Side-chain substitutions in a minibinder for ribosomal protein uS17

The target was small ribosomal subunit protein uS17.

Target sequence: MSETKIRTLQGVVVSNKMDKSIVVLIERRVKHPMYGKYMTRSTKLKAHDETNVCNEGDLVTITEVAPISKSKNWKLVDVITKA

Starting binder sequence: SYEEHVRPLKDDDGRIFYAVLTLKIDKDGDAHLKGLRFYDENGNPLSEEETRKKRKVFIRYIKNQ

Structure prediction before any mutation:
């Protein structure tokens, strides 16, 4: 219970291989600590998809939740764009 | 604030294409993907069929990172 703020993120589904789980690509803009320029960093987050509605390539909204499992702290909110 | 990020990739035939990600960056620095589009090596829009093919290549690339 370390969440001080509910985060909602938007990204693209890159995997739906596991039952009721998706992996979502999230892009971040970060300032490079050495060069001072902004760079894009990608991370992959696991999210819960209770009805297995997502397909690879879908644009989705996910939200942070209490951990469903050790590695899954997000859940699907909505599918923005179907691939 | 919105940003477009362009990523060059190669398809299975070795031809270059571009994935263009439209991101909205919030004040916490989190990016919100608002669009994902694909263009050929000359910057022209792709047919629906080619878009589906390039999307699969893009997804495979991301999965392997």
């Amino acid at each position: 219970m370390s969440e001080t703020k509910i985060r909602t993120l938007q990204g693209v589904v890159v995997s739906n291989k596991m039952d009721k789980s998706i992996v979502v690509l999230i892009e971040r803009r970060v300032k490079h600590p050495m060069y001072g320029k902004y760079m894009t960093r990608s991370t992959k987050l696991k999210a819960h998809d209770e009805t297995n509605v997502c397909n690879e390539g879908d644009l989705v909204t996910i939200t942070e939740v209490a951990p469903i499992s050790k590695s899954k702290n997000w859940k699907l909110v909505d599918v923005i764009t179907k691939a | 604030s919105y940003e477009e990020h362009v990523r060059p990739l190669k398809d299975d035939d070795g031809r270059i294409f571009y994935a263009v990600l439209t991101l909205k960056i919030d004040k916490d620095g989190d990016a919100h993907l608002k669009g994902l589009r694909f263009y050929d090596e000359n910057g022209n829009p792709l047919s629906e069929e080619e878009t589906r093919k390039k999307r699969k290549v893009f997804i495979r690339y991301i999965k392997n990172q």

All structures and effects on binding described here were computed, and none was tested by experiment.

The first variant, R7T, changed Arg7 on the binder's first strand, which formed a salt bridge with target Glu27 and a hydrogen bond with target Ser42. Modelled with the target, it was seemingly a much weaker binder. It had no reliable placement, but threonine was probably too short to reach Glu27.

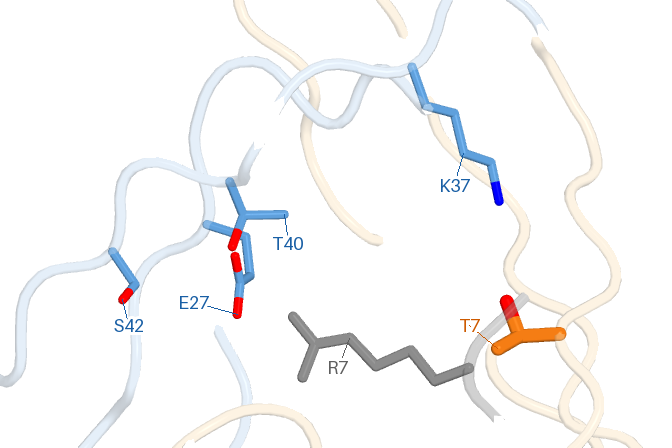
R7T beside target Glu27, Thr40 and Ser42, with the old side chain gray, the new one orange and target residues blue. Here and below, any dashes link polar atoms that lie close in one sampled model; only those that persist from model to model count as bonds in the text.

D30R replaced Asp30 on the binder's third strand, which paired with target Arg7 and Arg28 and rested against Leu9. The substitution was predicted to reduce affinity sharply. No convincing complex emerged, plausibly because a positive charge now faced two target arginines.

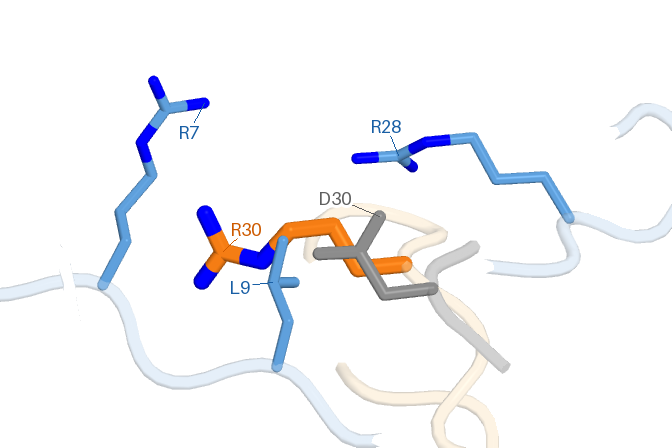
D30R near target Arg7, Leu9 and Arg28.

K63Q altered the binder's helix, where Lys63 touched target Val14, formed a salt bridge with Glu56 and hydrogen-bonded through its backbone to Lys44. With K63Q, predicted binding improved, and the substitution was kept. Gln63 hydrogen-bonded to target Glu56 and the backbone of Val14, while binder Ile59 lost contact with target Gly57. An amide can both donate and accept hydrogen bonds, which may have suited this spot better than a charge.

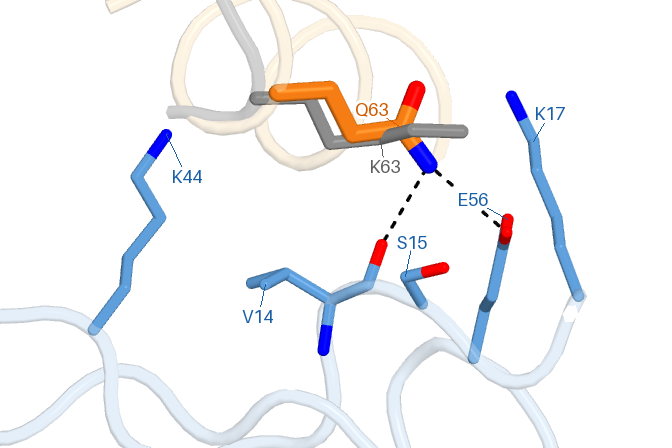
K63Q with target Val14, Lys44 and Glu56.

I62L changed the neighboring helix residue, Ile62, which lay against target Val14 and Leu25 and made a backbone hydrogen bond to Lys44. Computed affinity fell relative to the best design so far. Leucine kept those partners, but although contacts appeared elsewhere, binder His5, Arg7 and Leu21 each lost an interaction. The different branching may have shifted how the binder sat.

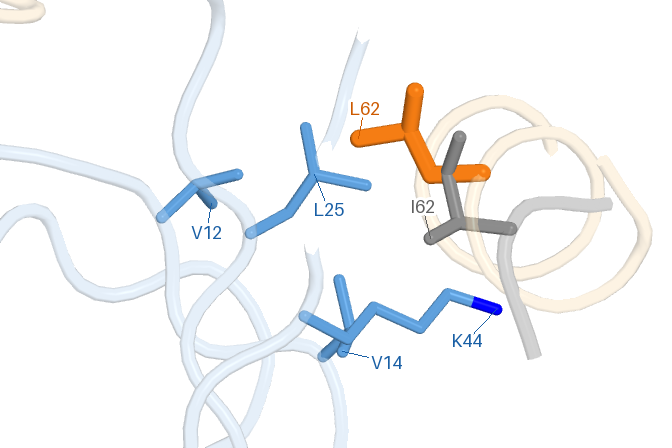
I62L among target Val14, Leu25 and Lys44.

K34Q replaced Lys34 on the binder's third strand, which leaned on target Gln10 and hydrogen-bonded to it. The predicted effect on binding was neutral, so lysine stayed. Binder Leu33 lost contact with target Leu59, but glutamine preserved the hydrogen bond, suggesting that the charge mattered little.

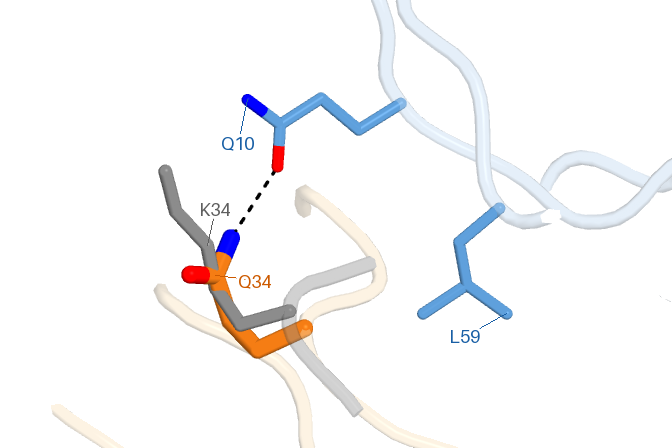
K34Q beside target Gln10 and Leu59.

F58V exchanged Phe58, a helix residue that rested on target Leu25. In the model, this variant appeared to be a far weaker binder. Its position on the target was uncertain, but valine probably could not fill the space that the ring had occupied.

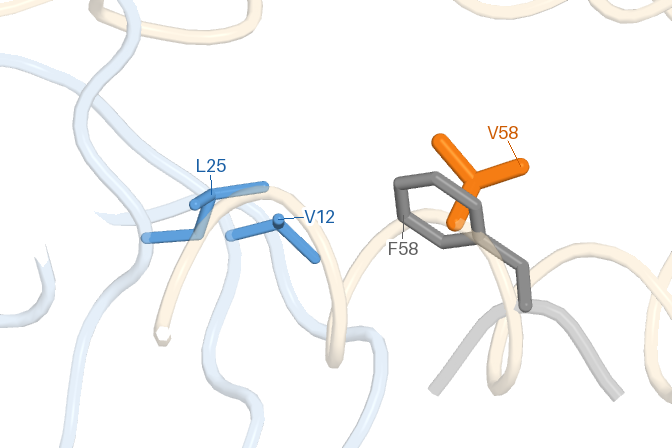
F58V laid onto the earlier design's pose, with target Val12 and Leu25.

R55I changed Arg55, also on the helix, which touched target Gly57 and Ala83. The substitution was computed to be strongly affinity-reducing, and it gave no dependable binding geometry. The old contacts did not explain so large a loss, though the site may favor a long, flexible, polar side chain.

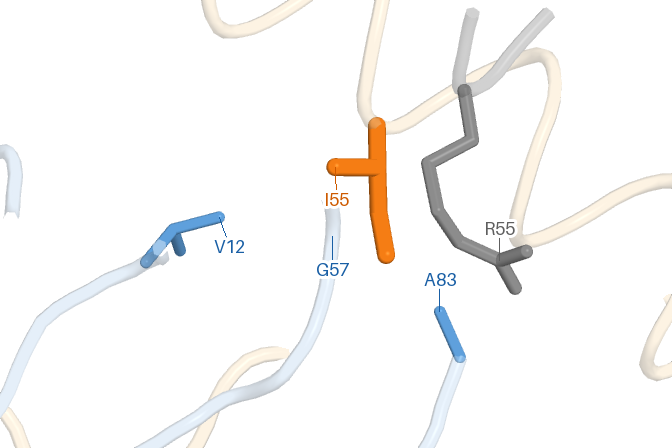
R55I near target Val12, Gly57 and Ala83.

L33V shortened Leu33 on the binder's third strand, which shared a backbone hydrogen bond with target Gln10 and contacted Gly11, Val12 and Leu59. With L33V, modelled binding strengthened, and it joined K63Q in the best design so far. Valine kept all those contacts, while binder Ala31 regained the packing and backbone hydrogen bond with target Glu27 seen in the starting design. The smaller side chain may have let the strand settle closer.

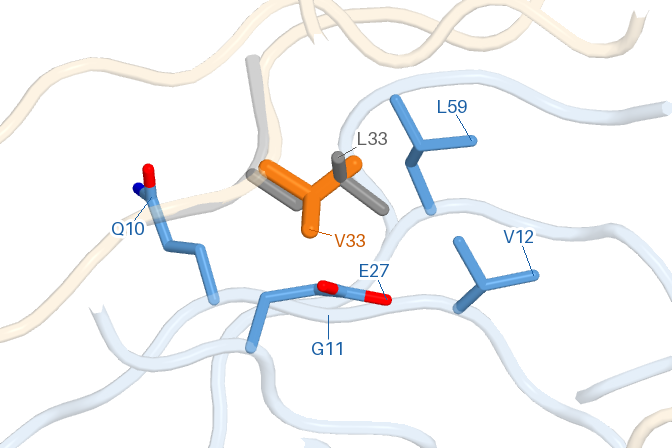
L33V with target Gln10, Gly11, Val12, Glu27 and Leu59.

G35A added a methyl group to binder Gly35, which only grazed target Leu59 from the same strand. Expected affinity held steady, and glycine was retained. Alanine made equally little contact, so it probably had little to contribute.

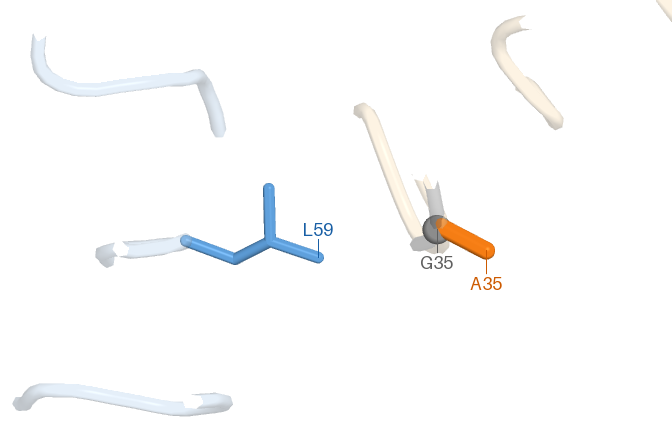
G35A beside target Leu59.

G29E replaced Gly29 at the start of that strand, on the fringe of target Arg28 and Arg29. Its computed effect on binding was neutral, and it was not carried forward. Glutamate did form a salt bridge with target Arg29, but the cost of shedding water and fixing a flexible side chain may have cancelled the gain.

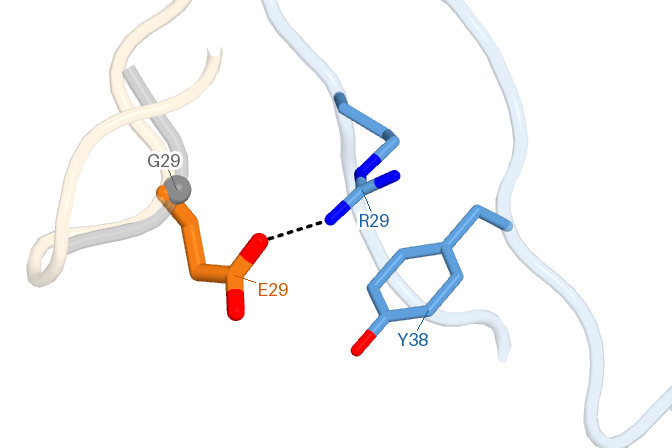
G29E near target Arg29 and Tyr38.

R7H returned to binder Arg7, the partner of target Glu27 and Ser42. The modelled variant seemed no different as a binder, so arginine remained. His7 hydrogen-bonded to target Glu27, as did binder His5, while binder Ala31 lost its hold on that residue. Set against threonine, this suggested that reaching Glu27 with a polar group mattered more than a full charge.

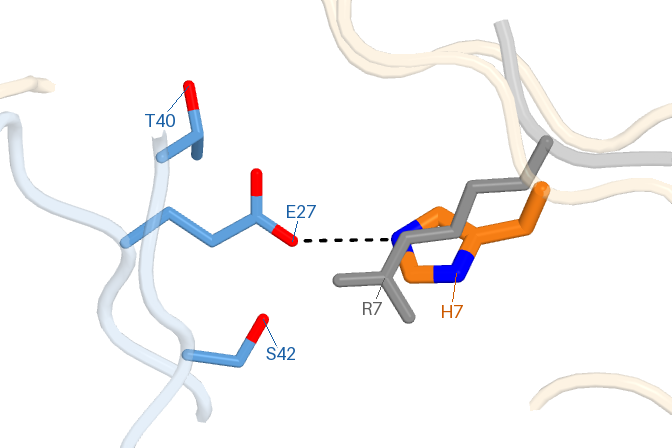
R7H with target Glu27, Thr40 and Ser42.

D30H changed binder Asp30, which at this stage paired with target Arg7 and touched Leu9. This was predicted to be an affinity-reducing substitution. Histidine scarcely reached either residue, although binder Ala31 gained contact with target Arg28. As with D30R, the likely cost was removing a negative charge from beside a positive patch.

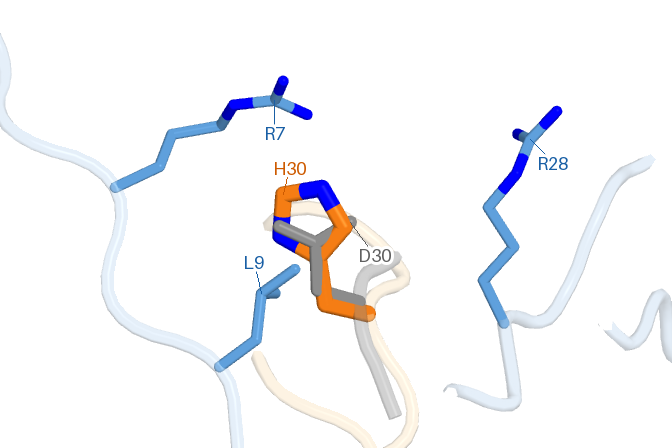
D30H beside target Arg7, Leu9 and Arg28.

H32L replaced His32 on the binder's third strand, which lay against target Leu9 and Gln10. With H32L, predicted binding held steady, and histidine stayed. Leucine kept only the Gln10 contact. Elsewhere, contacts gained with target Arg28 and Lys44 may have balanced others lost with Glu27 and Val12.

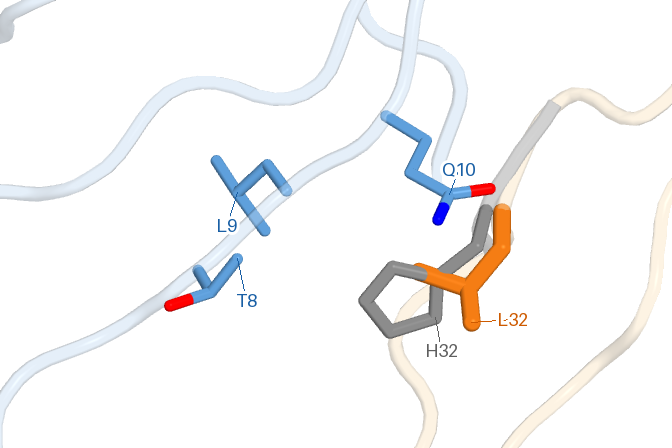
H32L near target Thr8, Leu9 and Gln10.

I62F put a ring in place of binder Ile62, whose side chain met target Val14 and Leu25. Modelled affinity dropped. Phenylalanine kept target Leu25 and the backbone bond to Lys44 but lost Val14, and binder Val33 lost target Val12. Together with I62L, this implied that the site depended on isoleucine's shape as well as its hydrophobicity.

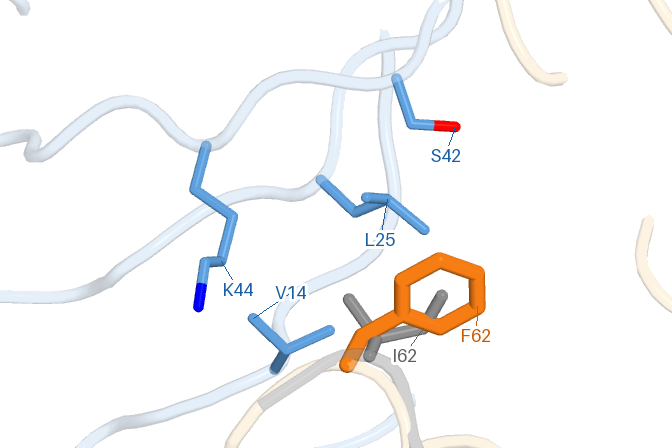
I62F among target Val14, Leu25 and Lys44.

H5K changed His5 on the binder's first strand, which touched target Thr40 and hydrogen-bonded to it. The predicted effect on binding was positive, and H5K was added to the best design so far. Lysine retained those interactions, lay along target Glu27 in a salt bridge and hydrogen-bonded to Ser42. Binder Ile62 also gained packing against target Lys44. Lysine's reach and charge probably let it engage the whole polar cluster around Glu27.

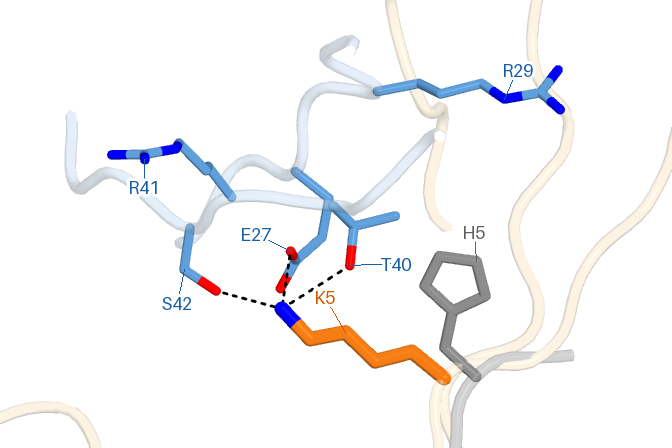
H5K with target Glu27, Thr40 and Ser42.

R55P replaced Arg55 in the binder's helix, by then touching only target Ala83. As modelled, the variant looked a much poorer binder and could not be placed reliably. Proline may have distorted the helix, but the similar result with isoleucine suggested that losing arginine was itself costly.

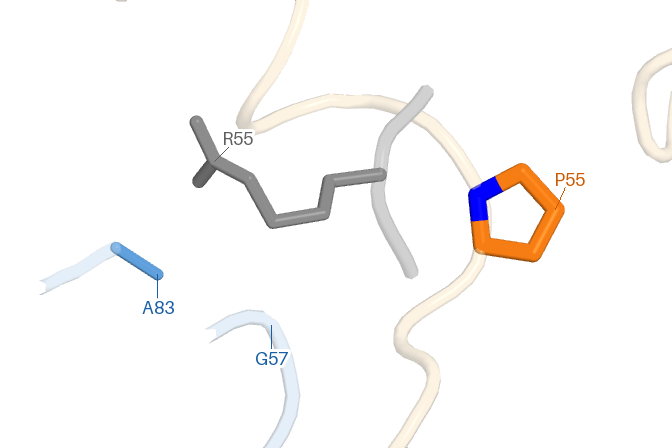
R55P laid onto the earlier design's pose, with target Gly57 and Ala83.

K34L exchanged binder Lys34, which still hydrogen-bonded to target Gln10. The substitution was computed to be affinity-neutral and was not kept. Leucine merely brushed target Gln10 and Leu59, while binder Val33 gained a backbone hydrogen bond to Gln10 that may have compensated.

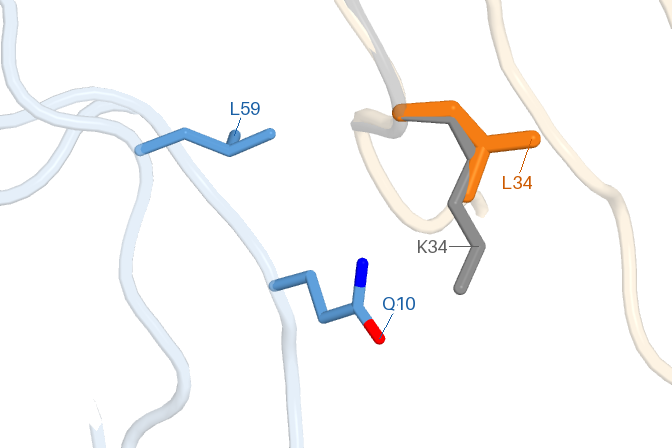
K34L near target Gln10 and Leu59.

K34Q changed the same lysine, the partner of target Gln10, this time with L33V and H5K present. Predicted binding again stayed level, and lysine remained. Glutamine now made only glancing contact, while binder Val33 gained a backbone hydrogen bond to target Gln10 and packing against Leu59. The side-chain hydrogen bond from position 34 thus appeared dispensable.

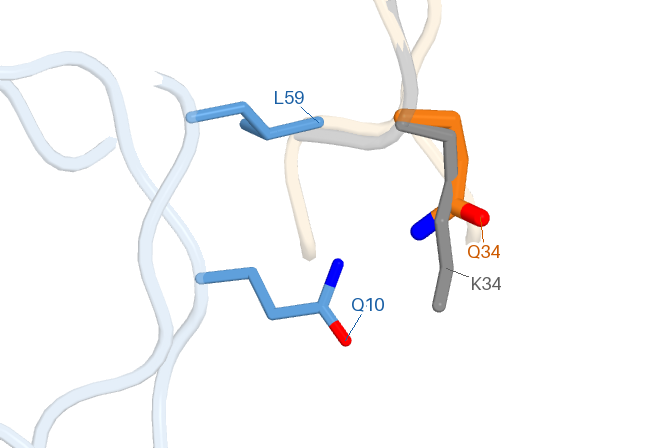
K34Q with target Gln10 and Leu59.

The best design overall was H5K+L33V+K63Q, which was predicted to bind far better than the start, with a confidently modelled interface.

Final binder sequence: SYEEKVRPLKDDDGRIFYAVLTLKIDKDGDAHVKGLRFYDENGNPLSEEETRKKRKVFIRYIQNQ

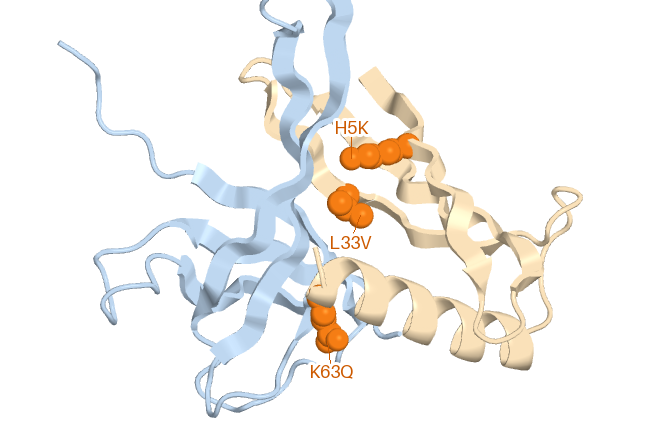
The final complex, with the target pale blue, the binder pale orange and the side chains changed by H5K+L33V+K63Q as orange spheres.

The predictions favored a binder whose third strand made backbone hydrogen bonds from positions 29, 31 and 33 to target Arg29, Glu27 and Gln10, with a compact valine at 33. Around that strand, they favored complementary charges: aspartate at binder position 30 facing target Arg7 and Arg28, and lysine at 5 facing the target's Glu27, Thr40 and Ser42 cluster, supported by arginine or histidine at binder position 7. On the helix, they favored Phe58 and Ile62 over the hydrophobic patch of target Val14 and Leu25, glutamine at 63 for target Glu56 and the Val14 backbone, and arginine at 55.

Binder positions 29, 32, 34 and 35 tolerated the substitutions tried without predicted benefit. The changes to avoid, according to the models, were removing or reversing the charge at 30, placing a short side chain at 7 or 58, reshaping Ile62, and replacing Arg55 with isoleucine or proline.